Designing a minibinder for a VOC domain-containing protein

The target is a VOC domain-containing protein from Chromobacteriaceae, possibly one domain of it: MQDVLPNKETIMSPFVHWFEIPVTDFERAVAFYQQVFATTLRCRDFMGERNAVFTQADGSSQGCLLASPRLRPAAQGCRLYLDGGADVATLLARVPAAGGQVVLEKTALPEGLGHIGQFADPDGNIIGVHSAP

The starting design is a 77-residue minibinder: SASNELYRRLAELVKRFVEEKGIKVDYDIDEDEDFSDVSPEALFLMFLAFARTMPEEYSEELMRLLEEEYRKFKREQ

The two are predicted to dock like this:
């Protein structure tokens, strides 16, 4: 009965409720992420801290870019893997022109789990991306 | 949206609180920001997290005021 919980069959509340990517130059960061992910971020302020929100197709969001003195960019720490779209290679190809650096080129995961890659944004955060098989 | 209504109410409460306590802030609080993508519950938690960044003598009181306003909001829903 080890197949009782099919990974695709049950959509549970995700463990990630909200993520924050700290940035220093807010406008530069917004431009970078919009270009790399080929999307538009929704910018807003919360209590003096600027947010650029990653919006899902249903209008909800799960995270943002955050300009805050209390959270600084870093190459180390937790590694976030964002939606790489249909092919992480397409996303990664936009990184250099946008002002970042590819850190890990498209790499196949074992057992048909898709592909990952990693890039450094202009603030030095290292961000992962994943595309499904 | 329900979230934008809650945001306006809690943001106005915070704005009034910092003015009444004489707390200096170097930013403006815009009650009309769009938080329609955030559930009322998550938004309330964001305000509680903000309140905890304040000096201890203000944090507890602000949290109580935020909780009271959120309870009122929920009763109206």

All structures and binding effects here are model predictions, and experiments might show something different.

With Y7->H and F50->Y, is predicted binding to the target tightened or loosened? In the starting design, our first template, Y7 on helix 1 rests against the target's F46, and F50 on helix 2 against its M47. Seemingly neither: predicted binding is about the same, and the template stays. H7 makes no lasting contact, while Y50 still meets M47, probably because tyrosine keeps the ring. The binder's V14 leaves M47 and its D34 loses a hydrogen bond, but an unfavorable approach between its E33 and the target's D45 also disappears.

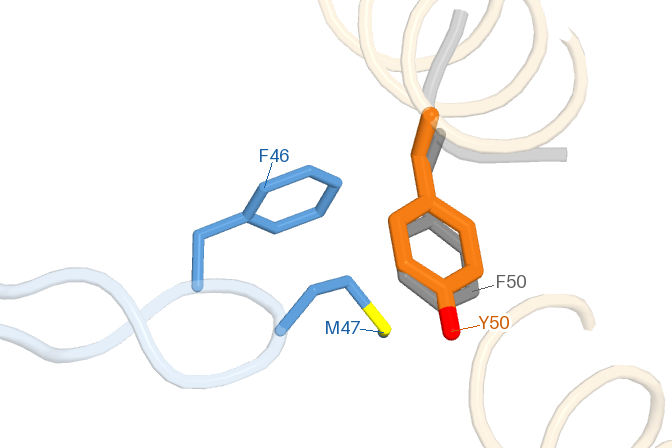
F50->Y beside the target's F46 and M47, with the old side chain in gray, the new one in orange and target residues in blue. Each close-up shows one of several predicted models, with close polar atoms joined by dashes; the text follows the consensus of the predictions, so the two can differ.

Are D37->N and M46->V bad news for binding? The binder's loop residue D37 forms salt bridges with the target's R42 and R44 and hydrogen-bonds to its S61, while M46 on helix 2 lies against the target's F46. Yes, very bad news in the prediction, and the model cannot place the variant reliably. Asparagine has nearly the shape of aspartate but no charge to offer the arginines, and valine has less reach than methionine. Either could contribute.

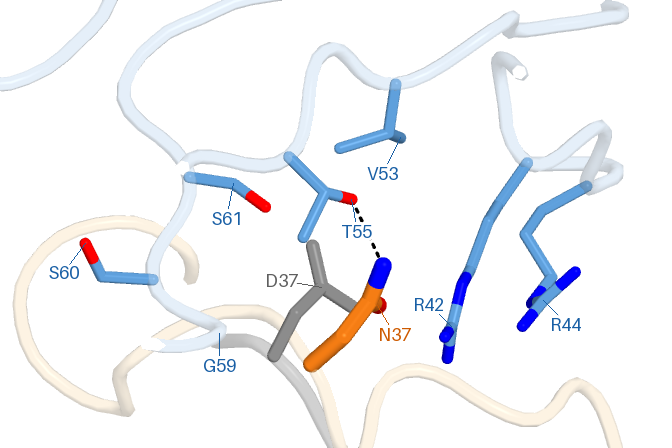
D37->N with the target's R42, R44 and S61.

Were the binder to carry E33->Y and F50->K, how would it fare against the template? Its loop residue E33 sits near the target's similarly charged D45, and F50 covers the target's M47. Likely worse, with no dependable binding position. Removing a repulsion ought to help, so a plausible cost is the charged lysine replacing a ring next to greasy methionine.

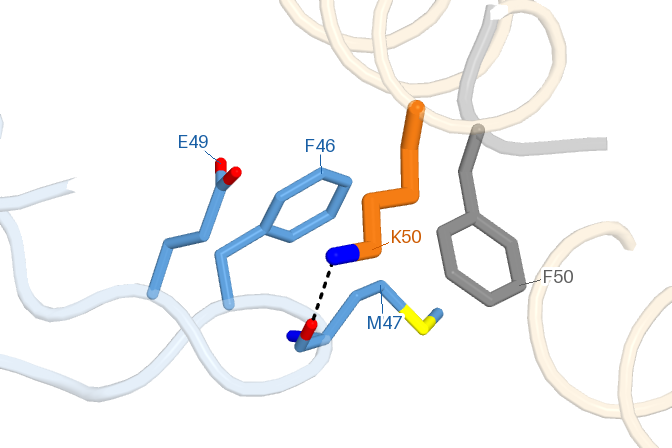
F50->K near the target's F46, M47 and E49.

Is the variant with A11->M and D34->E predicted to bind less well than the template? A11 on helix 1 only grazes the target's M47, while D34 in the loop has a salt bridge to the target's R42 and a backbone hydrogen bond with its R44. Yes, it is predicted to bind less well, and its placement is uncertain. Glutamate keeps the charge but may carry it too far out, or methionine may crowd a spot that suits alanine.

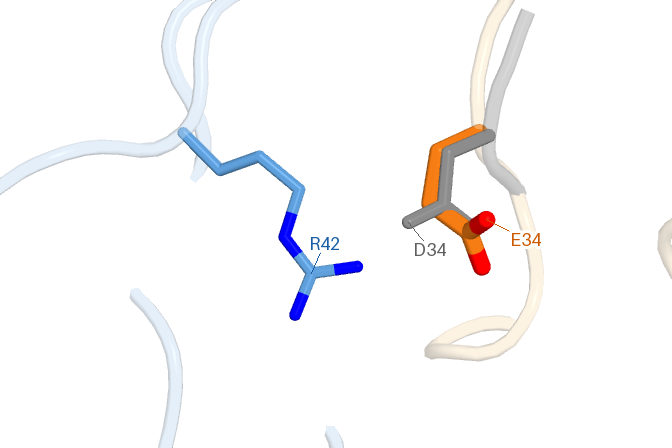
D34->E beside the target's R42, with the variant laid onto the earlier design's pose.

Is the variant with Y7->D and D37->R expected to be a poorer binder? This step replaces the ring lying on the target's F46 and the acid pairing with its R42 and R44. Yes, a far poorer one by prediction, with no settled way of docking. An arginine facing two arginines should turn attraction into repulsion, and aspartate is an unlikely partner for a phenyl ring.

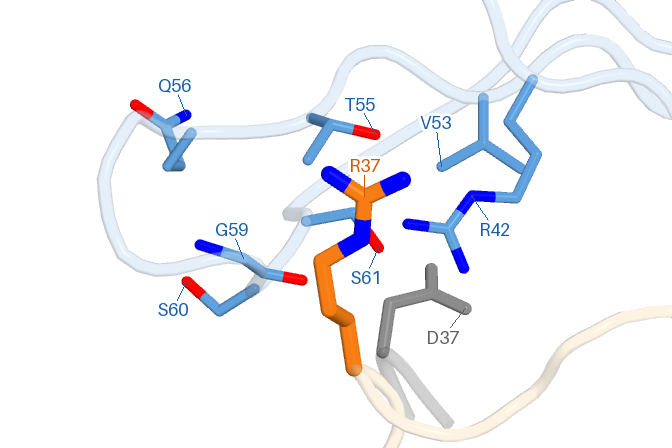
D37->R near the target's R42, T55 and S61, with the variant laid onto the earlier design's pose.

With Y7->H, E33->K, D37->Y and F47->L, is modelled binding tightened or loosened? Y7 meets the target's F46, E33 lies near its D45, D37 holds its arginine pair, and F47 on helix 2 touches both F46 and M47. Greatly loosened, by the look of the prediction, and no trustworthy complex emerges. Y7->H was tolerated earlier alongside F50->Y, so suspicion falls more on the others, especially the loss of the acid at 37 and the ring at 47.

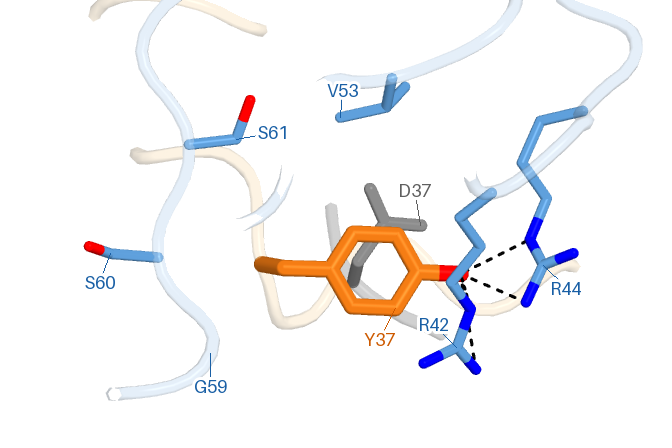
D37->Y with the target's R42, R44 and S61.

May I ask whether F35->W and M46->R are bad news for binding? F35 in the loop lies against the target's R44 and F46, and the binder's M46 also touches that F46. No, they are predicted to be good news, and this variant becomes the template. W35 keeps both contacts and reaches the target's N51. R46 lies along the target's W18 and F46, forms a salt bridge with E20 and hydrogen-bonds to N51. The binder's D37 also gains a hydrogen bond to T55 and now bonds to S61 backbone to backbone.

The larger ring probably covers more surface, while arginine offers a methionine-like stalk with a charged tip. The two arrive together, so they share the credit.

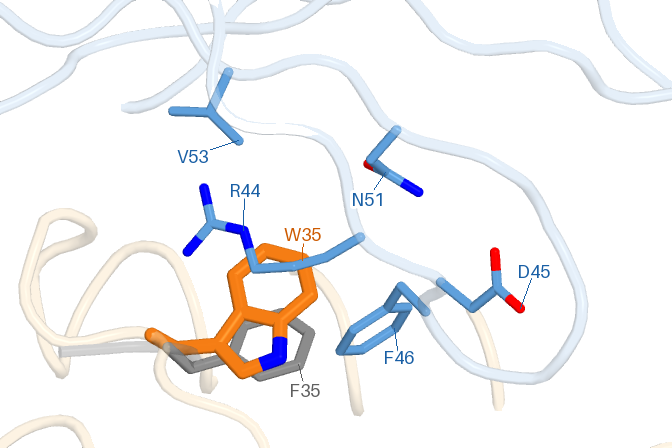
F35->W among the target's R44, D45, F46, N51 and V53.

Were this new template to carry Y7->F, D34->Y, S36->D and F47->I, how would it fare? Y7 and F47 sit on the target's hydrophobic patch around F46, D34 pairs with its R42, and S36 in the loop just brushes its R42 and G59. Likely far worse, with the binding position unresolved. Tyrosine cannot make D34's salt bridge, and branched isoleucine may fit poorly where a flat ring lay. The new acid at 36 does not appear to compensate.

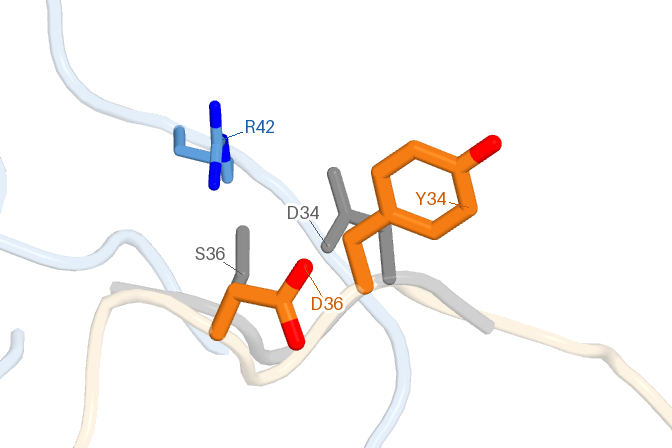
D34->Y and S36->D near the target's R42.

Is the variant with Y27->F, A49->K, S59->A and R71->E expected to bind less well than the template? Y27 in the loop rests on the target's M47 and G48, whereas A49 on helix 2 and S59 and R71 on helix 3 have no regular contact with the target. No, it is predicted to bind better, and all four substitutions pass into the template. F27 keeps the same partners, and K49 forms a salt bridge with the target's E20, which the binder's R46 gives up. W35 now also touches the target's D45.

Lysine may be better placed to serve E20, and phenylalanine may suit a nonpolar spot, though neither is tested alone. A59 and E71 stay clear of the target, so contacts cannot explain any part they play.

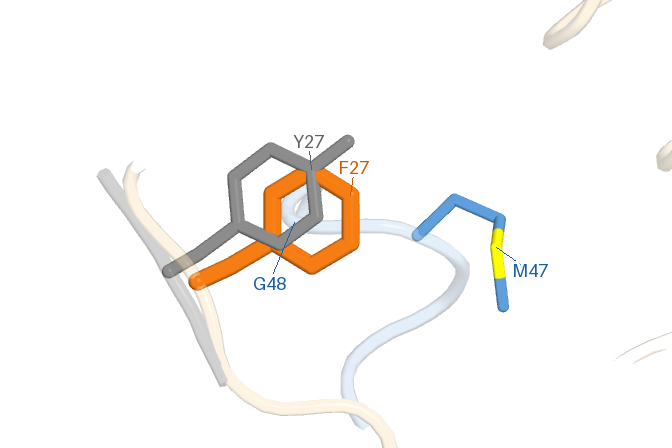
Y27->F against the target's M47 and G48.

Is the variant with F27->Y, E33->N, W35->Y and D37->N modelled as a poorer binder? In the template's loop, F27 covers the target's M47 and G48, E33 leans on its R44, W35 spans R44, D45, F46 and N51, and D37 bridges the two arginines. Yes, it is predicted to be much poorer, and the model finds no convincing placement. Two negative charges vanish beside the target's arginines, a likelier cause than returning to the tyrosine that earlier templates had at 27.

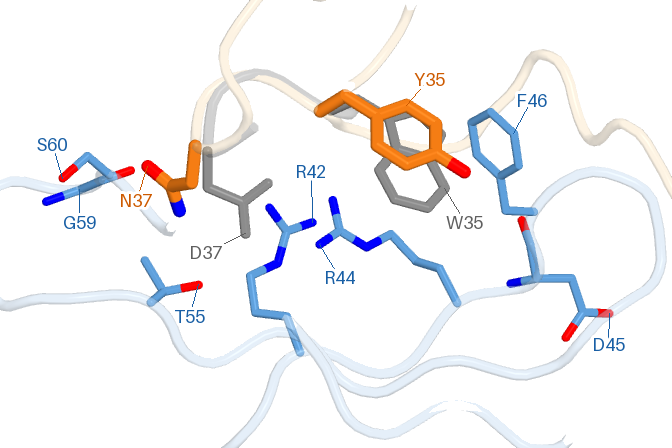
D37->N and W35->Y near the target's R42, R44 and F46, with the variant laid onto the earlier design's pose.

With F27->W, E33->D, E41->I and R46->E, is computed binding tightened or loosened? F27 touches the target's M47 and G48, E33 its R44, and E41 on helix 2 its H17, while R46 lies on W18 and F46 and bonds to N51. Sharply loosened, according to the model, which leaves the docking in doubt. Glutamate at 46 would bring a negative charge near the target's E20, although the other three substitutions may add to the loss.

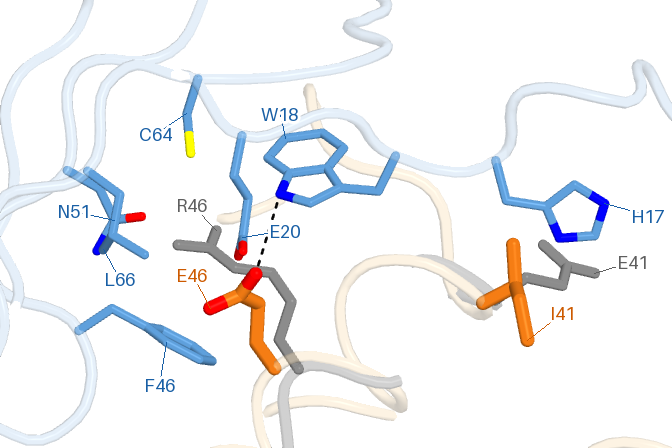
R46->E and E41->I near the target's H17, W18, E20, F46 and N51.

Do W35->Y and D37->L spell bad news for binding? W35 covers the target's strand from R44 to F46, along with N51, and D37 adds hydrogen bonds with T55 and S61 to its two salt bridges. Yes, the predicted loss is large, and no reliable arrangement is found. Leucine is roughly aspartate's size but brings only hydrocarbon to a charged, polar site, while tyrosine offers less surface than tryptophan.

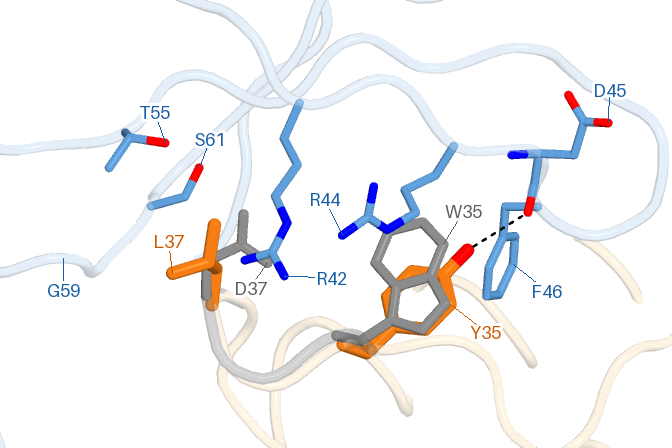
D37->L and W35->Y with the target's R42, R44, F46 and T55.

How would the binder fare with I29->H, D37->G, V38->Y and R46->F? In the loop, I29 touches the target's M47, D37 holds its arginines, and V38 nestles against its W18 and V53. On helix 2, R46 meets W18, F46 and N51. Likely far worse than the template, with no clear docking position. Glycine and phenylalanine remove the side-chain polar bonds at 37 and 46, and tyrosine may be too bulky for valine's place.

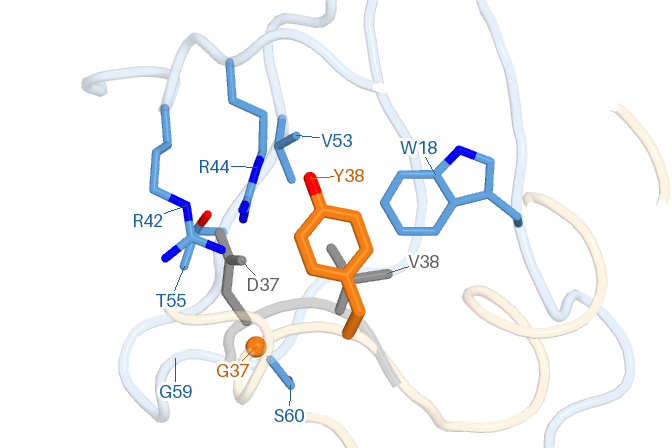
D37->G and V38->Y near the target's W18, R42, R44 and V53.

Is the variant with W35->Y, L45->I, R46->M and K72->R predicted to bind less well? W35 and R46 both reach the target's N51, L45 on helix 2 rests on its H17, and K72 on helix 3 has no steady partner. Yes, less well, the model predicts. Y35 retains the target's R44 and F46 but loses D45 and N51. M46 keeps W18 and F46 without the hydrogen bond, I45 hardly reaches H17, and R72 stays off the target. The binder's D34 and D37 each lose a hydrogen bond too.

This looks like several small losses adding up. W35->Y does much less harm in this company than it did with D37->L, which points toward position 37 in that earlier step.

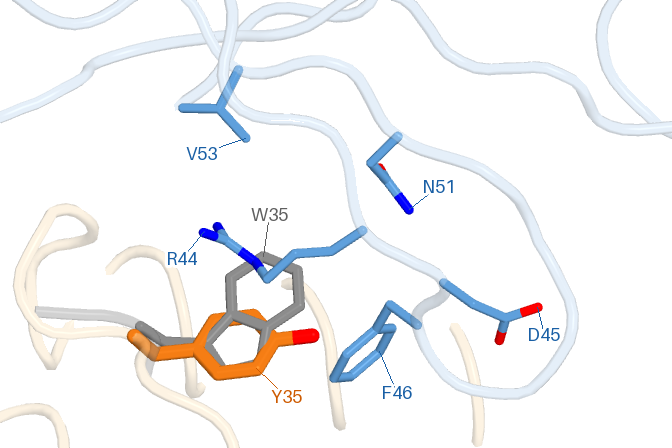
W35->Y among the target's R44, D45, F46, N51 and V53.

Is the variant with S36->Q, V38->T, R46->E and F47->M expected to be a poorer binder? S36 skims the target's G59, V38 meets its W18 and V53, R46 its W18, F46 and N51, and F47 its F46 and M47. Yes, far poorer in the prediction, and its position cannot be pinned down. An acid at 46 again accompanies a large loss, consistent with repulsion from the target's E20, but threonine and methionine could also weaken the hydrophobic fit.

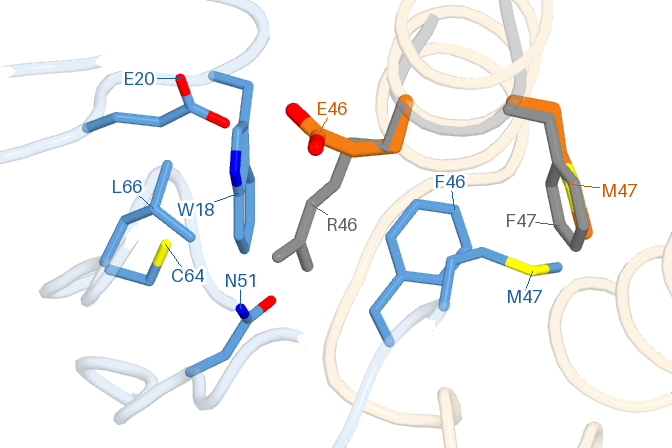
R46->E and F47->M near the target's W18, E20, F46 and M47.

With F27->Y, S36->A, D37->E and F50->Y, is predicted binding tightened or loosened? F27 and F50 both touch the target's M47, S36 brushes its G59, and D37 pairs with R42 and R44. Greatly loosened, the model suggests, with no firm placement. Tyrosines at 27 and 50 were tolerated in earlier designs, which draws attention to the other two substitutions. Glutamate keeps the charge at 37, so that site may demand aspartate's shorter reach as well.

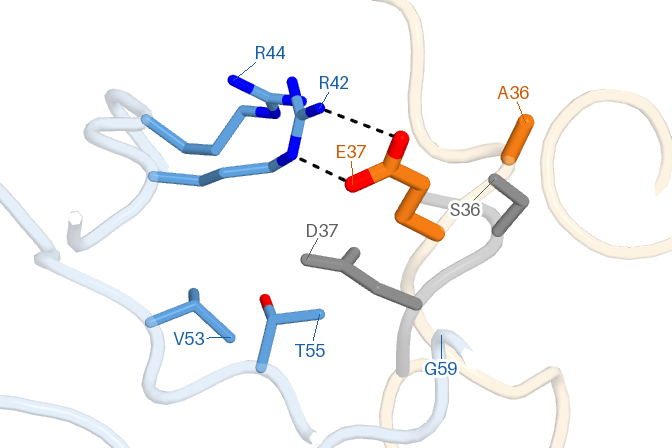
D37->E and S36->A near the target's R42, R44, T55 and G59.

Would E33->Q, D37->G, R46->V and F50->Y be bad news for binding? E33 and D37 both engage the target's R44, with D37 also holding R42, T55 and S61. R46 meets W18, F46 and N51, and F50 meets M47. Yes, the predicted drop is steep. G37 keeps only the backbone bond to S61, and V46 touches W18 and F46 but cannot bond to N51. Q33 gains a hydrogen bond to the backbone of the target's D45, and Y50 reaches its F46 as well as M47. These gains apparently cannot replace the lost salt bridges and hydrogen bonds.

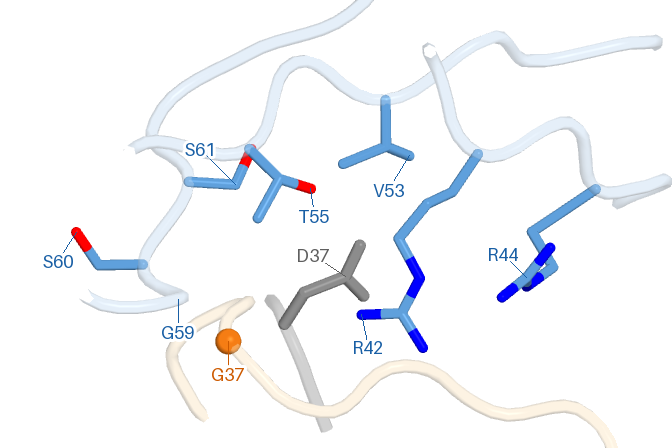
D37->G with the target's R42, R44, T55 and S61.

Were the binder to carry D37->P, L43->A, R46->L and F50->N, how would it fare? D37 ties the loop to the target's arginines and S61, and on helix 2, L43 grazes the target's F46, R46 bonds to its N51, and F50 covers its M47. Likely far worse than the template, with no credible docking. Proline has neither a charge nor a backbone NH, leucine has no polar tip, and asparagine offers methionine little nonpolar surface.

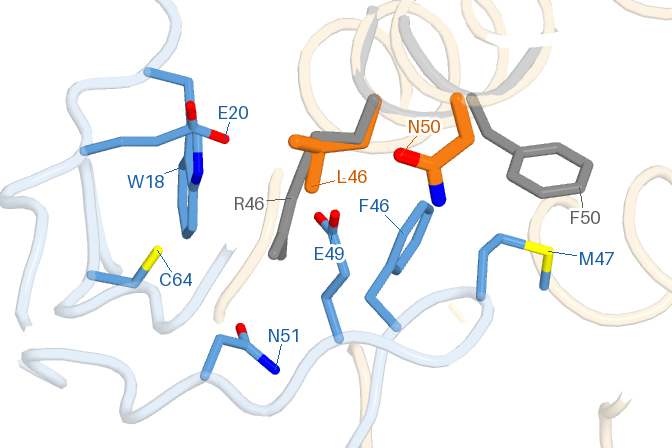
R46->L and F50->N near the target's W18, F46, M47 and N51, with the variant laid onto the earlier design's pose.

The best design overall carries Y27->F, F35->W, M46->R, A49->K, S59->A and R71->E. It is predicted to bind far better than the starting design, with a confidently modelled interface.

Its sequence is: SASNELYRRLAELVKRFVEEKGIKVDFDIDEDEDWSDVSPEALFLRFLKFARTMPEEYAEELMRLLEEEYEKFKREQ

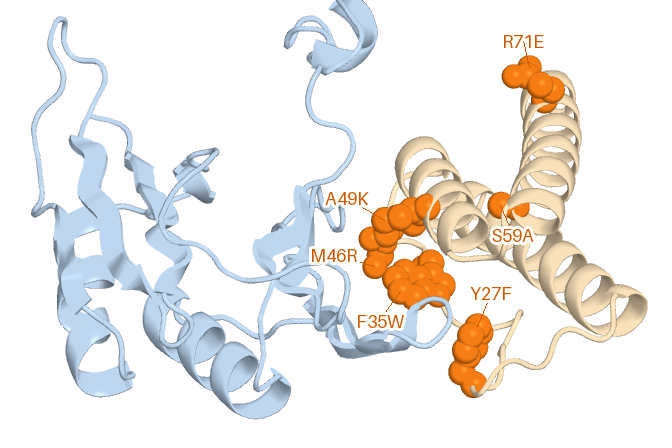
The final complex, with the target in pale blue, the binder in pale orange and the side chains that differ from the start as orange spheres.

For this target, the predictions favor short acids facing R42 and R44. The binder's D37 looks most important, since every variant replacing it, even with glutamate, has much weaker predicted binding, though always alongside other substitutions. D34 supports it at R42. Next to these acids, the models favor tryptophan at 35, broad enough to span the target's R44 to F46 and reach N51.

The target's F46 and M47 appear to want nonpolar cover, supplied by rings at binder positions 7, 27, 47 and 50 and by I29, with 7 and 50 showing some tolerance. Around the target's W18, N51 and E20, the predictions favor compact V38 and long, positive side chains at 46 and 49. They argue against changing the charge or length of the loop's aspartates, putting an acid at 46, or trading the rings at 47 and 50 for nonaromatic side chains.